# Mutating a minibinder against a bacterial nitrogen fixation protein

Target, a bacterial nitrogen fixation protein: MSKLCPSAQPGMDRAMVLGVVQQDGPSPVVQYLNEQLPATPEILALSAPLKPTEVFRLAATCAEHKCPHFDGADCRLATRVVKMLPTAVDSLPPCAIRKECRWHAQEGEAACRRCPEITTVSYDLSQQTRDVSGLPVMEDPVG

Starting binder: NHMTEAEKIIVKTTFKQVVRVYLQKSPEEQKAMRRTVKQQAKEHFAVFARLLKILERYDKTGDEEETQRLLRELLKSI

In silico complex, binder last:
């Protein structure tokens, strides 16, 4: 049975809205939804004129061997999240995917305590987040 | 049509972020964003009606101080 990834992009298999990014405080924090809401084109369009990644935190089926973070048994992104990021929350909000979540199955509540502050926007603004994700620094193409 | 609770959360979040992004942009970027918001509002999202009214007023008056005040008040009200 395939696990779910709590750090997904639009268009991935079984893509759904895990939550929405709130910026009421000093840093972005995800507010989780209470349901597994499919990320249909109609739902994603509710973020216009912003990009979906500026509003949504998405989940989807773990791509396993097709994902550069999966080593055959474990998700290395989940490992790095727990090792490198500080705890973001003291108590866990309900999570609609926790029972199926790769990160929770692997790292338990330790991953969940960091998860709400992981956003796509923070990949562009935080080197610590980039180091955890293993993603390259985004650069504008030479025009 | 009746929006679900999840859809209401999404739209409110988007709306708050649109206002925040607008207030941080340069005048040239704000101009482009006003065009985009007007195009989106043609799809008759009721939640954007308040924002659209403020931006349409700006296009008529050019009053930047009033517009910034109204946008900040809008943020506090939501």
């Amino acid at each position: 049975m395939s696990k779910l990834c709590p750090s997904a992009q639009p268009g991935m298999d079984r893509a759904m809205v895990l939550g929405v990014v709130q910026q009421d405080g000093p840093s972005p924090v995800v507010q989780y939804l209470n349901e597994q809401l499919p990320a249909t084109p109609e739902i994603l369009a509710l973020s216009a004129p912003l990009k979906p990644t500026e509003v949504f935190r998405l989940a989807a089926t773990c791509a396993e061997h097709k994902c550069p973070h999966f080593d055959g048994a474990d998700c290395r992104l989940a490992t790095r999240v727990v090792k490198m990021l500080p705890t973001a929350v003291d108590s866990l909000p309900p999570c609609a995917i926790r029972k199926e979540c790769r990160w929770h199955a692997q790292e338990g509540e330790a991953a969940c305590r960091r998860c709400p502050e992981i956003t796509t926007v923070s990949y562009d603004l935080s080197q610590q987040t980039r180091d955890v994700s293993g993603l390259p620094v985004m650069e504008d193409p030479v025009g | 049509n009746h929006m679900t609770e999840a859809e209401k959360i999404i739209v409110k979040t988007t709306f708050k972020q649109v206002v925040r992004v607008y207030l941080q942009k340069s005048p040239e970027e704000q101009k482009a964003m006003r065009r985009t918001v007007k195009q989106q509002a043609k799809e008759h999202f009721a939640v954007f009606a308040r924002l659209l009214k403020i931006l349409e007023r700006y296009d008529k008056t050019g009053d930047e101080e009033e517009t910034q005040r109204l946008l900040r008040e809008l943020l506090k009200s939501i």

All structures and binding outcomes here are predictions, with no affinity measurements behind them.

## Round 1: A6Y+M33Y

A6Y+M33Y was disfavored by the calculation, and the starting design was kept. In the binder's first helix, Tyr6 lay against target Leu33, Glu35 and Leu37, which alanine had only grazed, and hydrogen-bonded to the Asn34 backbone. In the second helix, Tyr33 brushed target Pro49 and Leu50. Binder Ile9 and Val11, however, lost their hold on target Leu33 and Leu46, which may have outweighed the additions.

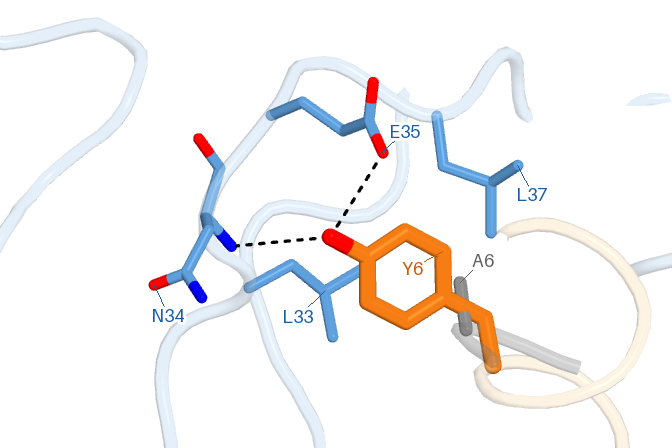
A6Y beside target Leu33, Asn34, Glu35 and Leu37, with the old side chain gray, the new one orange and target residues blue. The close-ups each come from a single predicted structure, whose polar contacts are dashed; a bond that most other predictions lack is treated as absent in the text.

## Round 2: I10K+T14F

I10K+T14F gave a large predicted loss, and the binder could not be placed reliably. Its Ile10 had rested on target Leu46 and Phe56, while its Thr14 hydrogen-bonded to the Leu46 backbone. Lysine would bring charge into a nonpolar patch, and phenylalanine would replace a hydroxyl with bulk; either could have been responsible.

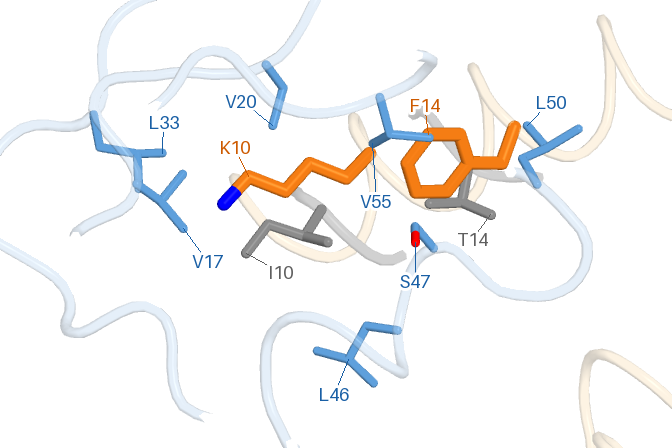
I10K+T14F overlaid on the earlier pose, near target Val20, Leu33, Leu46, Ser47 and Val55.

## Round 3: V11Y+F48L

Predicted affinity fell sharply with V11Y+F48L, leaving the binding mode uncertain. Binder Val11 had touched target Leu46, where tyrosine may have been too large. Phe48, in the binder's third helix, had hardly reached the target, so its replacement might have acted through the fold.

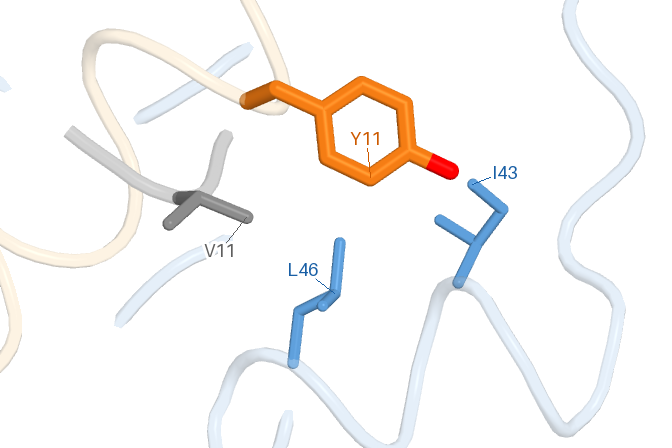
V11Y beside target Ile43 and Leu46.

## Round 4: A6D+Q17D

A6D+Q17D was strongly disfavored by the calculation and yielded no dependable complex. Binder Gln17 had hydrogen-bonded to target Gln23 and leaned on Leu50. The shorter, charged aspartate may have served neither role, and binder Asp6 risked repulsion from target Glu35.

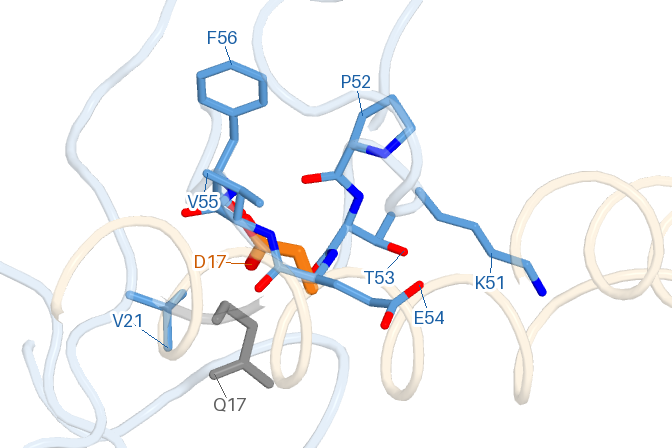
Q17D overlaid on the earlier pose, near target Val21, Glu54, Val55 and Phe56.

## Round 5: E7I+Q17M

E7I+Q17M was predicted to diminish binding. Binder Met17 spread across target Val21, Leu50, Glu54 and Val55 but gave up the hydrogen bond to Gln23. Binder Ile7 kept glutamate's contact with target Leu46 and lost Ile43, while binder Val11 slipped off Leu46. The added nonpolar surface apparently did not repay these losses.

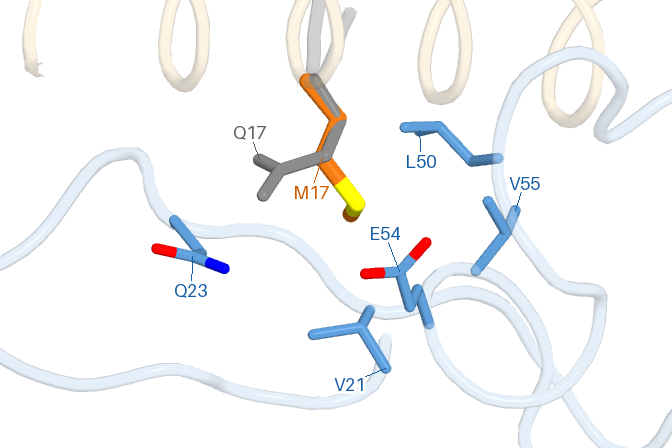
Q17M among target Val21, Gln23, Leu50, Glu54 and Val55.

## Round 6: A6Q+E7F

A6Q+E7F produced a steep predicted loss, with no trustworthy placement, so the starting design still stood. Binder Glu7 had lain along target Ile43 and Leu46, and a rigid ring may have fitted there poorly. The effect of lengthening binder Ala6 could not be separated from this.

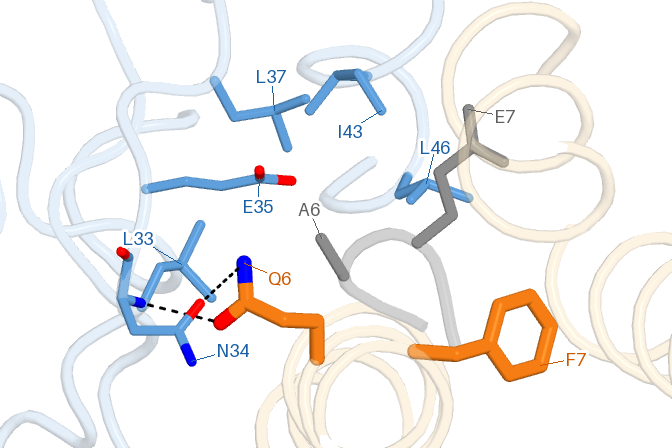
A6Q+E7F near target Leu33, Glu35, Ile43 and Leu46.

## Round 7: Q17Y+V18F

Q17Y+V18F gave a large predicted gain and became the best design so far. Binder Tyr17 preserved glutamine's hydrogen bond to target Gln23, added one to the Val21 backbone, and nestled against Gln23, Leu50 and Val55. Binder Phe18 covered target Ala48 and Pro49, where valine had touched Pro49 and Leu50.

Tyrosine combines a broad ring with a hydrogen-bond donor, which plausibly suited this partly polar site better than methionine or aspartate. Neither mutation was tested alone, however.

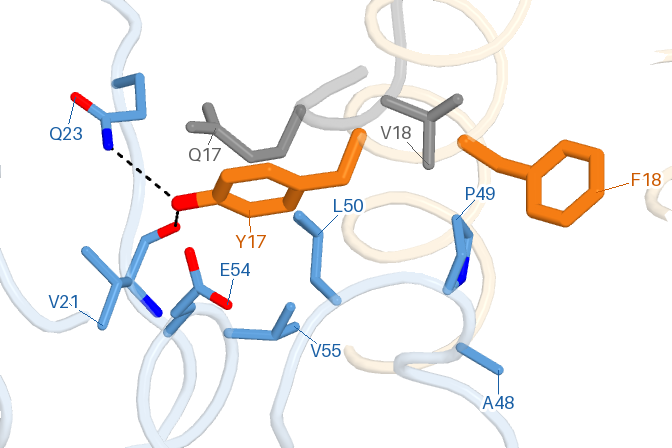
Q17Y+V18F against target Val21, Gln23, Ala48, Pro49, Leu50 and Val55.

## Round 8: E5T+F45M

Against this new reference, E5T+F45M greatly decreased predicted affinity, and no reliable pose emerged. Binder Glu5 had only skimmed target Asn34, and Phe45, in a binder loop, had only skimmed Leu46. Such faint contacts did not explain the result.

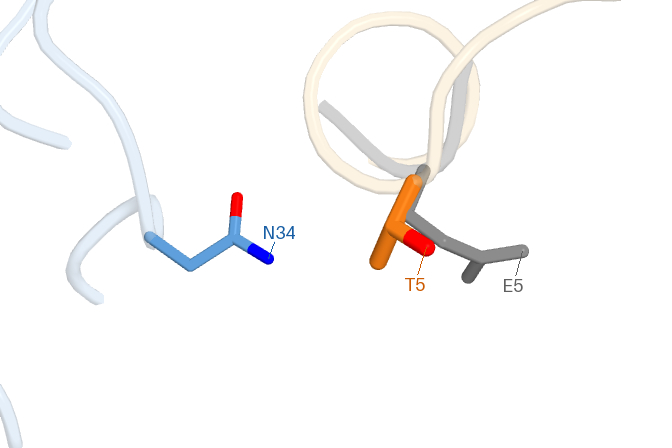
E5T beside target Asn34.

## Round 9: A6T+I9V

The calculation strongly disfavored A6T+I9V. Binder Thr6 stayed on target Leu33 and formed a hydrogen bond to Glu35. Shortening binder Ile9 to valine, though, exchanged its packing against target Val20 and Leu33 for a glancing touch on Gln31. Binder Thr14 also left target Leu46 and Phe56, so lost nonpolar contact was a plausible cause.

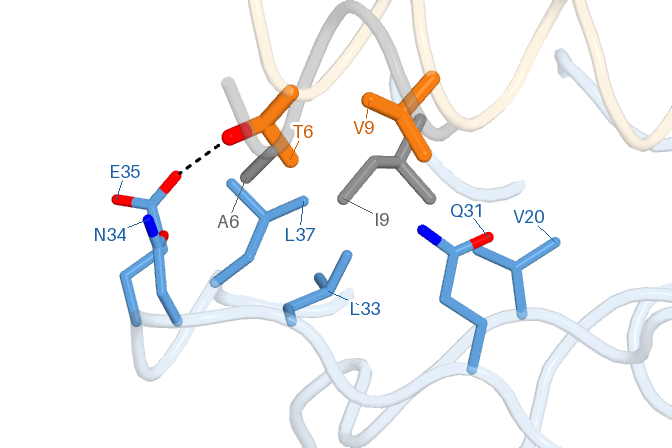
A6T+I9V near target Val20, Gln31, Leu33 and Glu35.

## Round 10: F18Y+R20T

A large predicted loss followed F18Y+R20T. Binder Tyr18 retained the ring's contacts with target Ala48 and Pro49 and added a hydrogen bond to the Ala48 backbone. Binder Arg20 had reached target Gln23, whereas threonine made no lasting contact. Losing that reach may have mattered, as may threonine's poorer helix propensity.

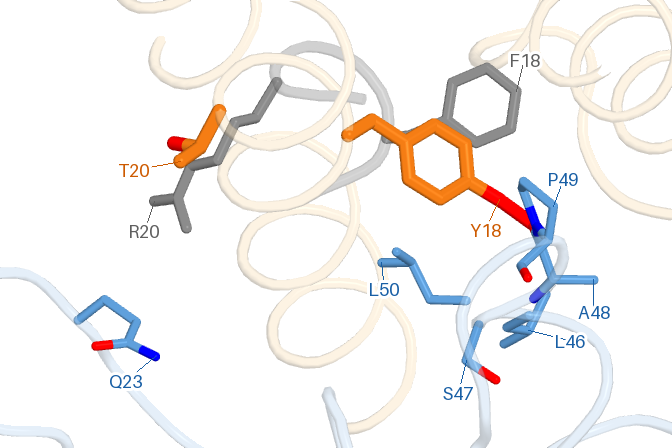
F18Y+R20T near target Gln23, Ala48, Pro49 and Leu50.

## Round 11: E5L+F45P

E5L+F45P was predicted to diminish binding substantially. The binder's light touches on target Asn34 and Leu46 disappeared, and its first helix traded contacts, with Ile9 leaving target Val20 and Glu7 gaining Ile43 and Leu46. Proline restricts the backbone and may have reshaped the binder's loop.

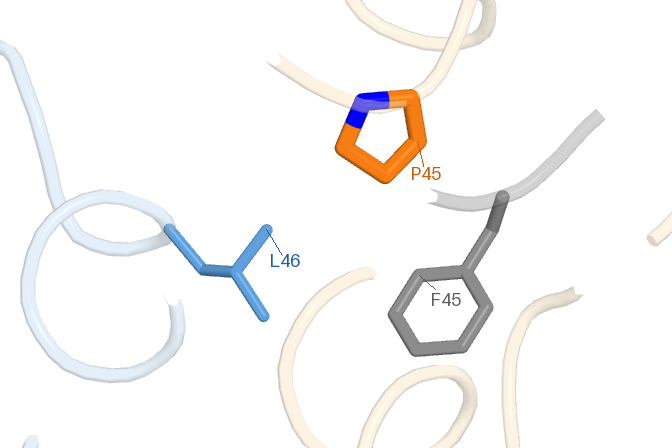
F45P beside target Leu46.

## Round 12: I9F+I10V

Predicted affinity decreased markedly with I9F+I10V. Binder Phe9 kept target Leu33 but touched Gln31 instead of Val20, while binder Val10 retained Leu33 and Phe56. Binder Thr13 and Lys16 both lost their hydrogen bonds to target Gln22, suggesting that the altered packing disturbed polar contacts farther along the helix.

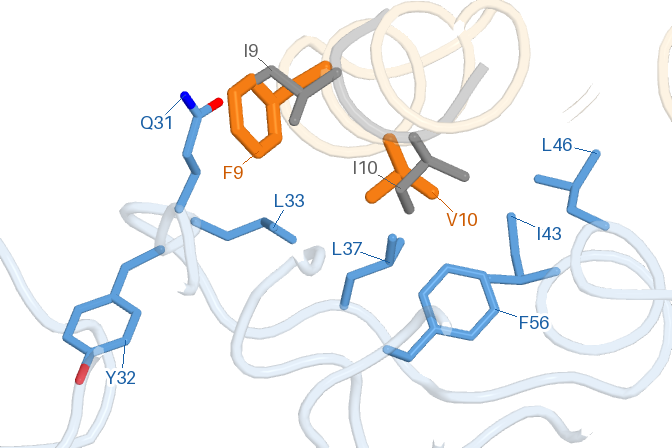
I9F+I10V near target Gln31, Leu33, Leu46 and Phe56.

## Round 13: A6Y+T14A

A6Y+T14A left predicted affinity essentially unchanged and was not carried forward. Binder Tyr6 added target Leu37 to alanine's contacts with Leu33 and Glu35. Binder Ala14 touched target Val55 in place of Leu46 and Phe56, and Tyr17 lost its bond to the target Val21 backbone. Gains and losses may have cancelled; in this combination, at least, threonine was replaceable.

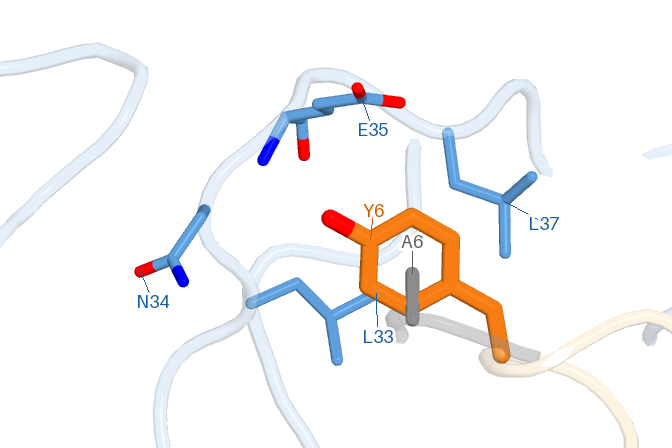
A6Y beside target Leu33, Asn34, Glu35 and Leu37.

## Round 14: T13L+Q40W

T13L+Q40W caused a major predicted loss and left the binder's position unresolved. Its Thr13 had sat against target Val20 and hydrogen-bonded to Gln22, a bond leucine's side chain cannot make. Tryptophan also added considerable bulk where binder Gln40 had grazed target Ala45 and Leu46.

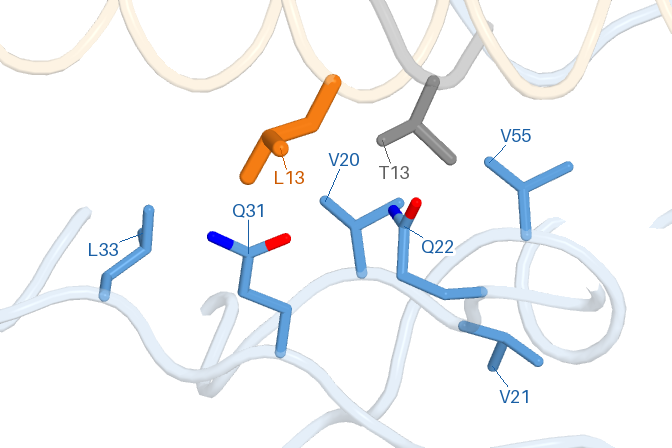
T13L among target Val20, Val21, Gln22, Leu33 and Val55.

## Round 15: R20H+H44Y

R20H+H44Y was heavily disfavored by the calculation. In the binder's second helix, Tyr44 kept histidine's contact with target Glu42 and added Ala45. Binder His20, like threonine before it, failed to hold target Gln23, again suggesting a role for arginine's length. Binder Ala6 and Ile10 also withdrew from target Leu33.

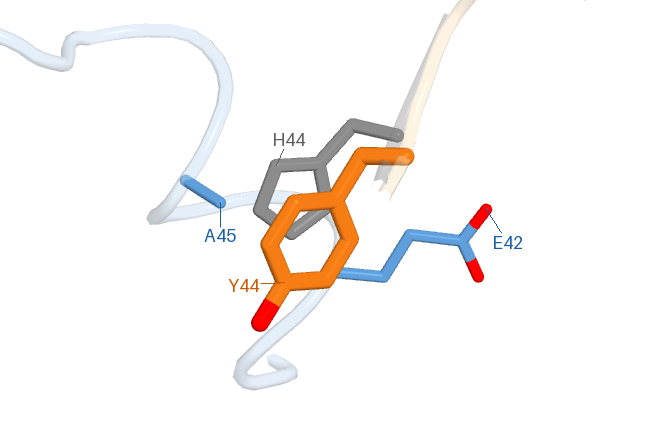
H44Y beside target Glu42 and Ala45, with the old binder overlaid on the new pose.

## Round 16: K16T+M33Y

Predicted affinity dropped steeply with K16T+M33Y. Binder Lys16 had formed a hydrogen bond to target Gln22 and a salt bridge with Asp24, and the short, neutral threonine kept neither. Binder Tyr33 simply took over methionine's contact with target Pro49, making the missing polar interactions the likelier explanation.

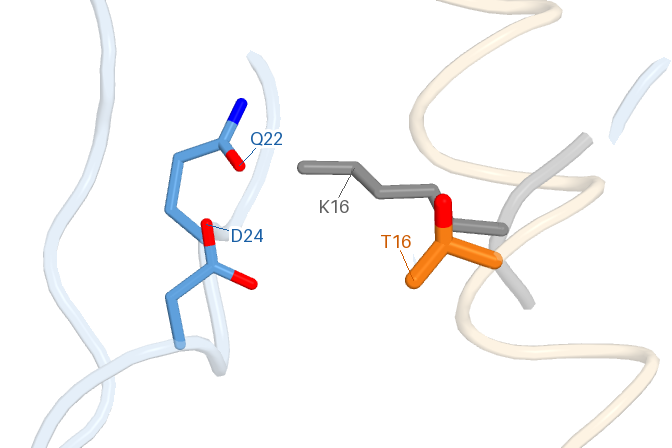
K16T beside target Gln22 and Asp24.

## Round 17: F18V+T36I

F18V+T36I was predicted to boost binding and became the best design so far, with Tyr17 retained. Restoring binder Val18 brought back its contacts with target Pro49 and Leu50. In the second helix, Ile36 covered target Ala48 and Pro49, where threonine had made no lasting contact. Isoleucine thus took over the surface that Phe18 had occupied, and the two smaller nonpolar side chains may have enclosed this target loop better than the ring did.

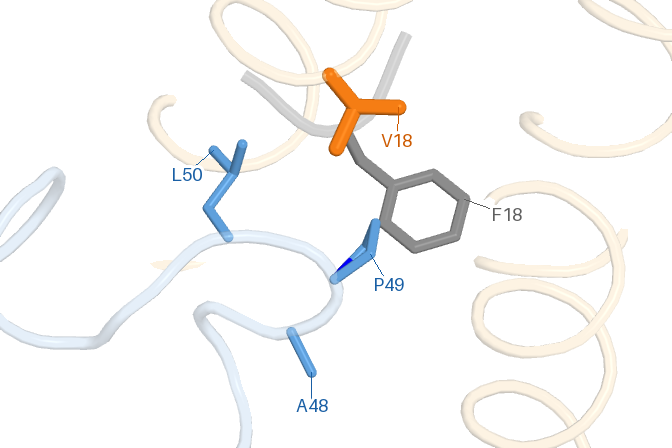
F18V against target Ala48, Pro49 and Leu50.

## Round 18: V37Y+F45Y

V37Y+F45Y brought a large predicted loss and was dropped. Binder Tyr37 and Tyr45 touched the same target residues as their predecessors, Pro49 and Leu46 respectively. Binder Thr13 and Tyr17 lost packing with target Val55 and Val21, but these shifts did not clearly account for the size of the decline.

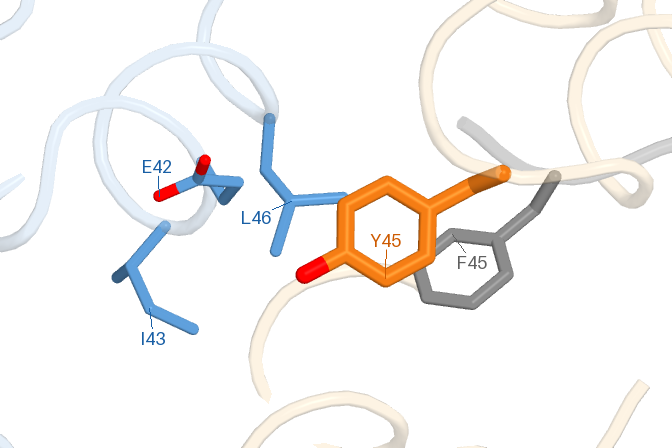
F45Y near target Glu42, Ile43 and Leu46.

## The resulting design

The best design overall came from round 17: NHMTEAEKIIVKTTFKYVVRVYLQKSPEEQKAMRRIVKQQAKEHFAVFARLLKILERYDKTGDEEETQRLLRELLKSI

It differed from the start only by Q17Y+T36I, since position 18 had reverted to valine. The calculation strongly favored it over the starting design, and its interface was modelled with confidence.

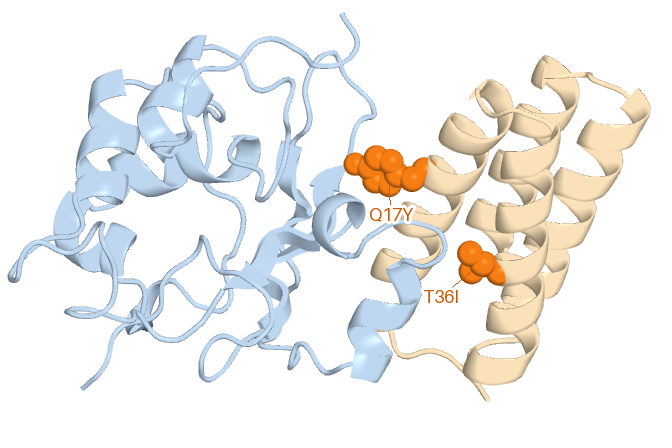
The final complex, with the target pale blue, the binder pale orange and the side chains from Q17Y+T36I as orange spheres.

## What the target wants from a binder

The predictions favored a first helix that matched both the nonpolar and the polar parts of the site. Binder Ile9 and Ile10 supplied medium-sized aliphatic packing against target Val20, Leu33, Leu46 and Phe56. Binder Thr13, Lys16 and Arg20 served target Gln22, Gln23 and Asp24 with a small hydroxyl and long basic side chains. Binder position 14 accommodated small residues, and position 17 did best with tyrosine, which could cover target Leu50 while hydrogen-bonding to Gln23 and the Val21 backbone.

Around the target's Ala48–Leu50 loop, the predictions favored aliphatic side chains from both helices: binder Val18, Met33, Ile36 and Val37. Binder Gln40, His44 and Phe45 completed the interface around target Ala45 and Leu46.

Disfavored designs included those that shortened binder Lys16 or Arg20, resized Ile9, put charge at position 10 or bulk at 11, 13 or 14, or replaced Phe45. Because mutations always came in pairs, these warnings remain inferences about individual positions. New peripheral contacts generally brought no predicted gain when established ones were lost alongside them.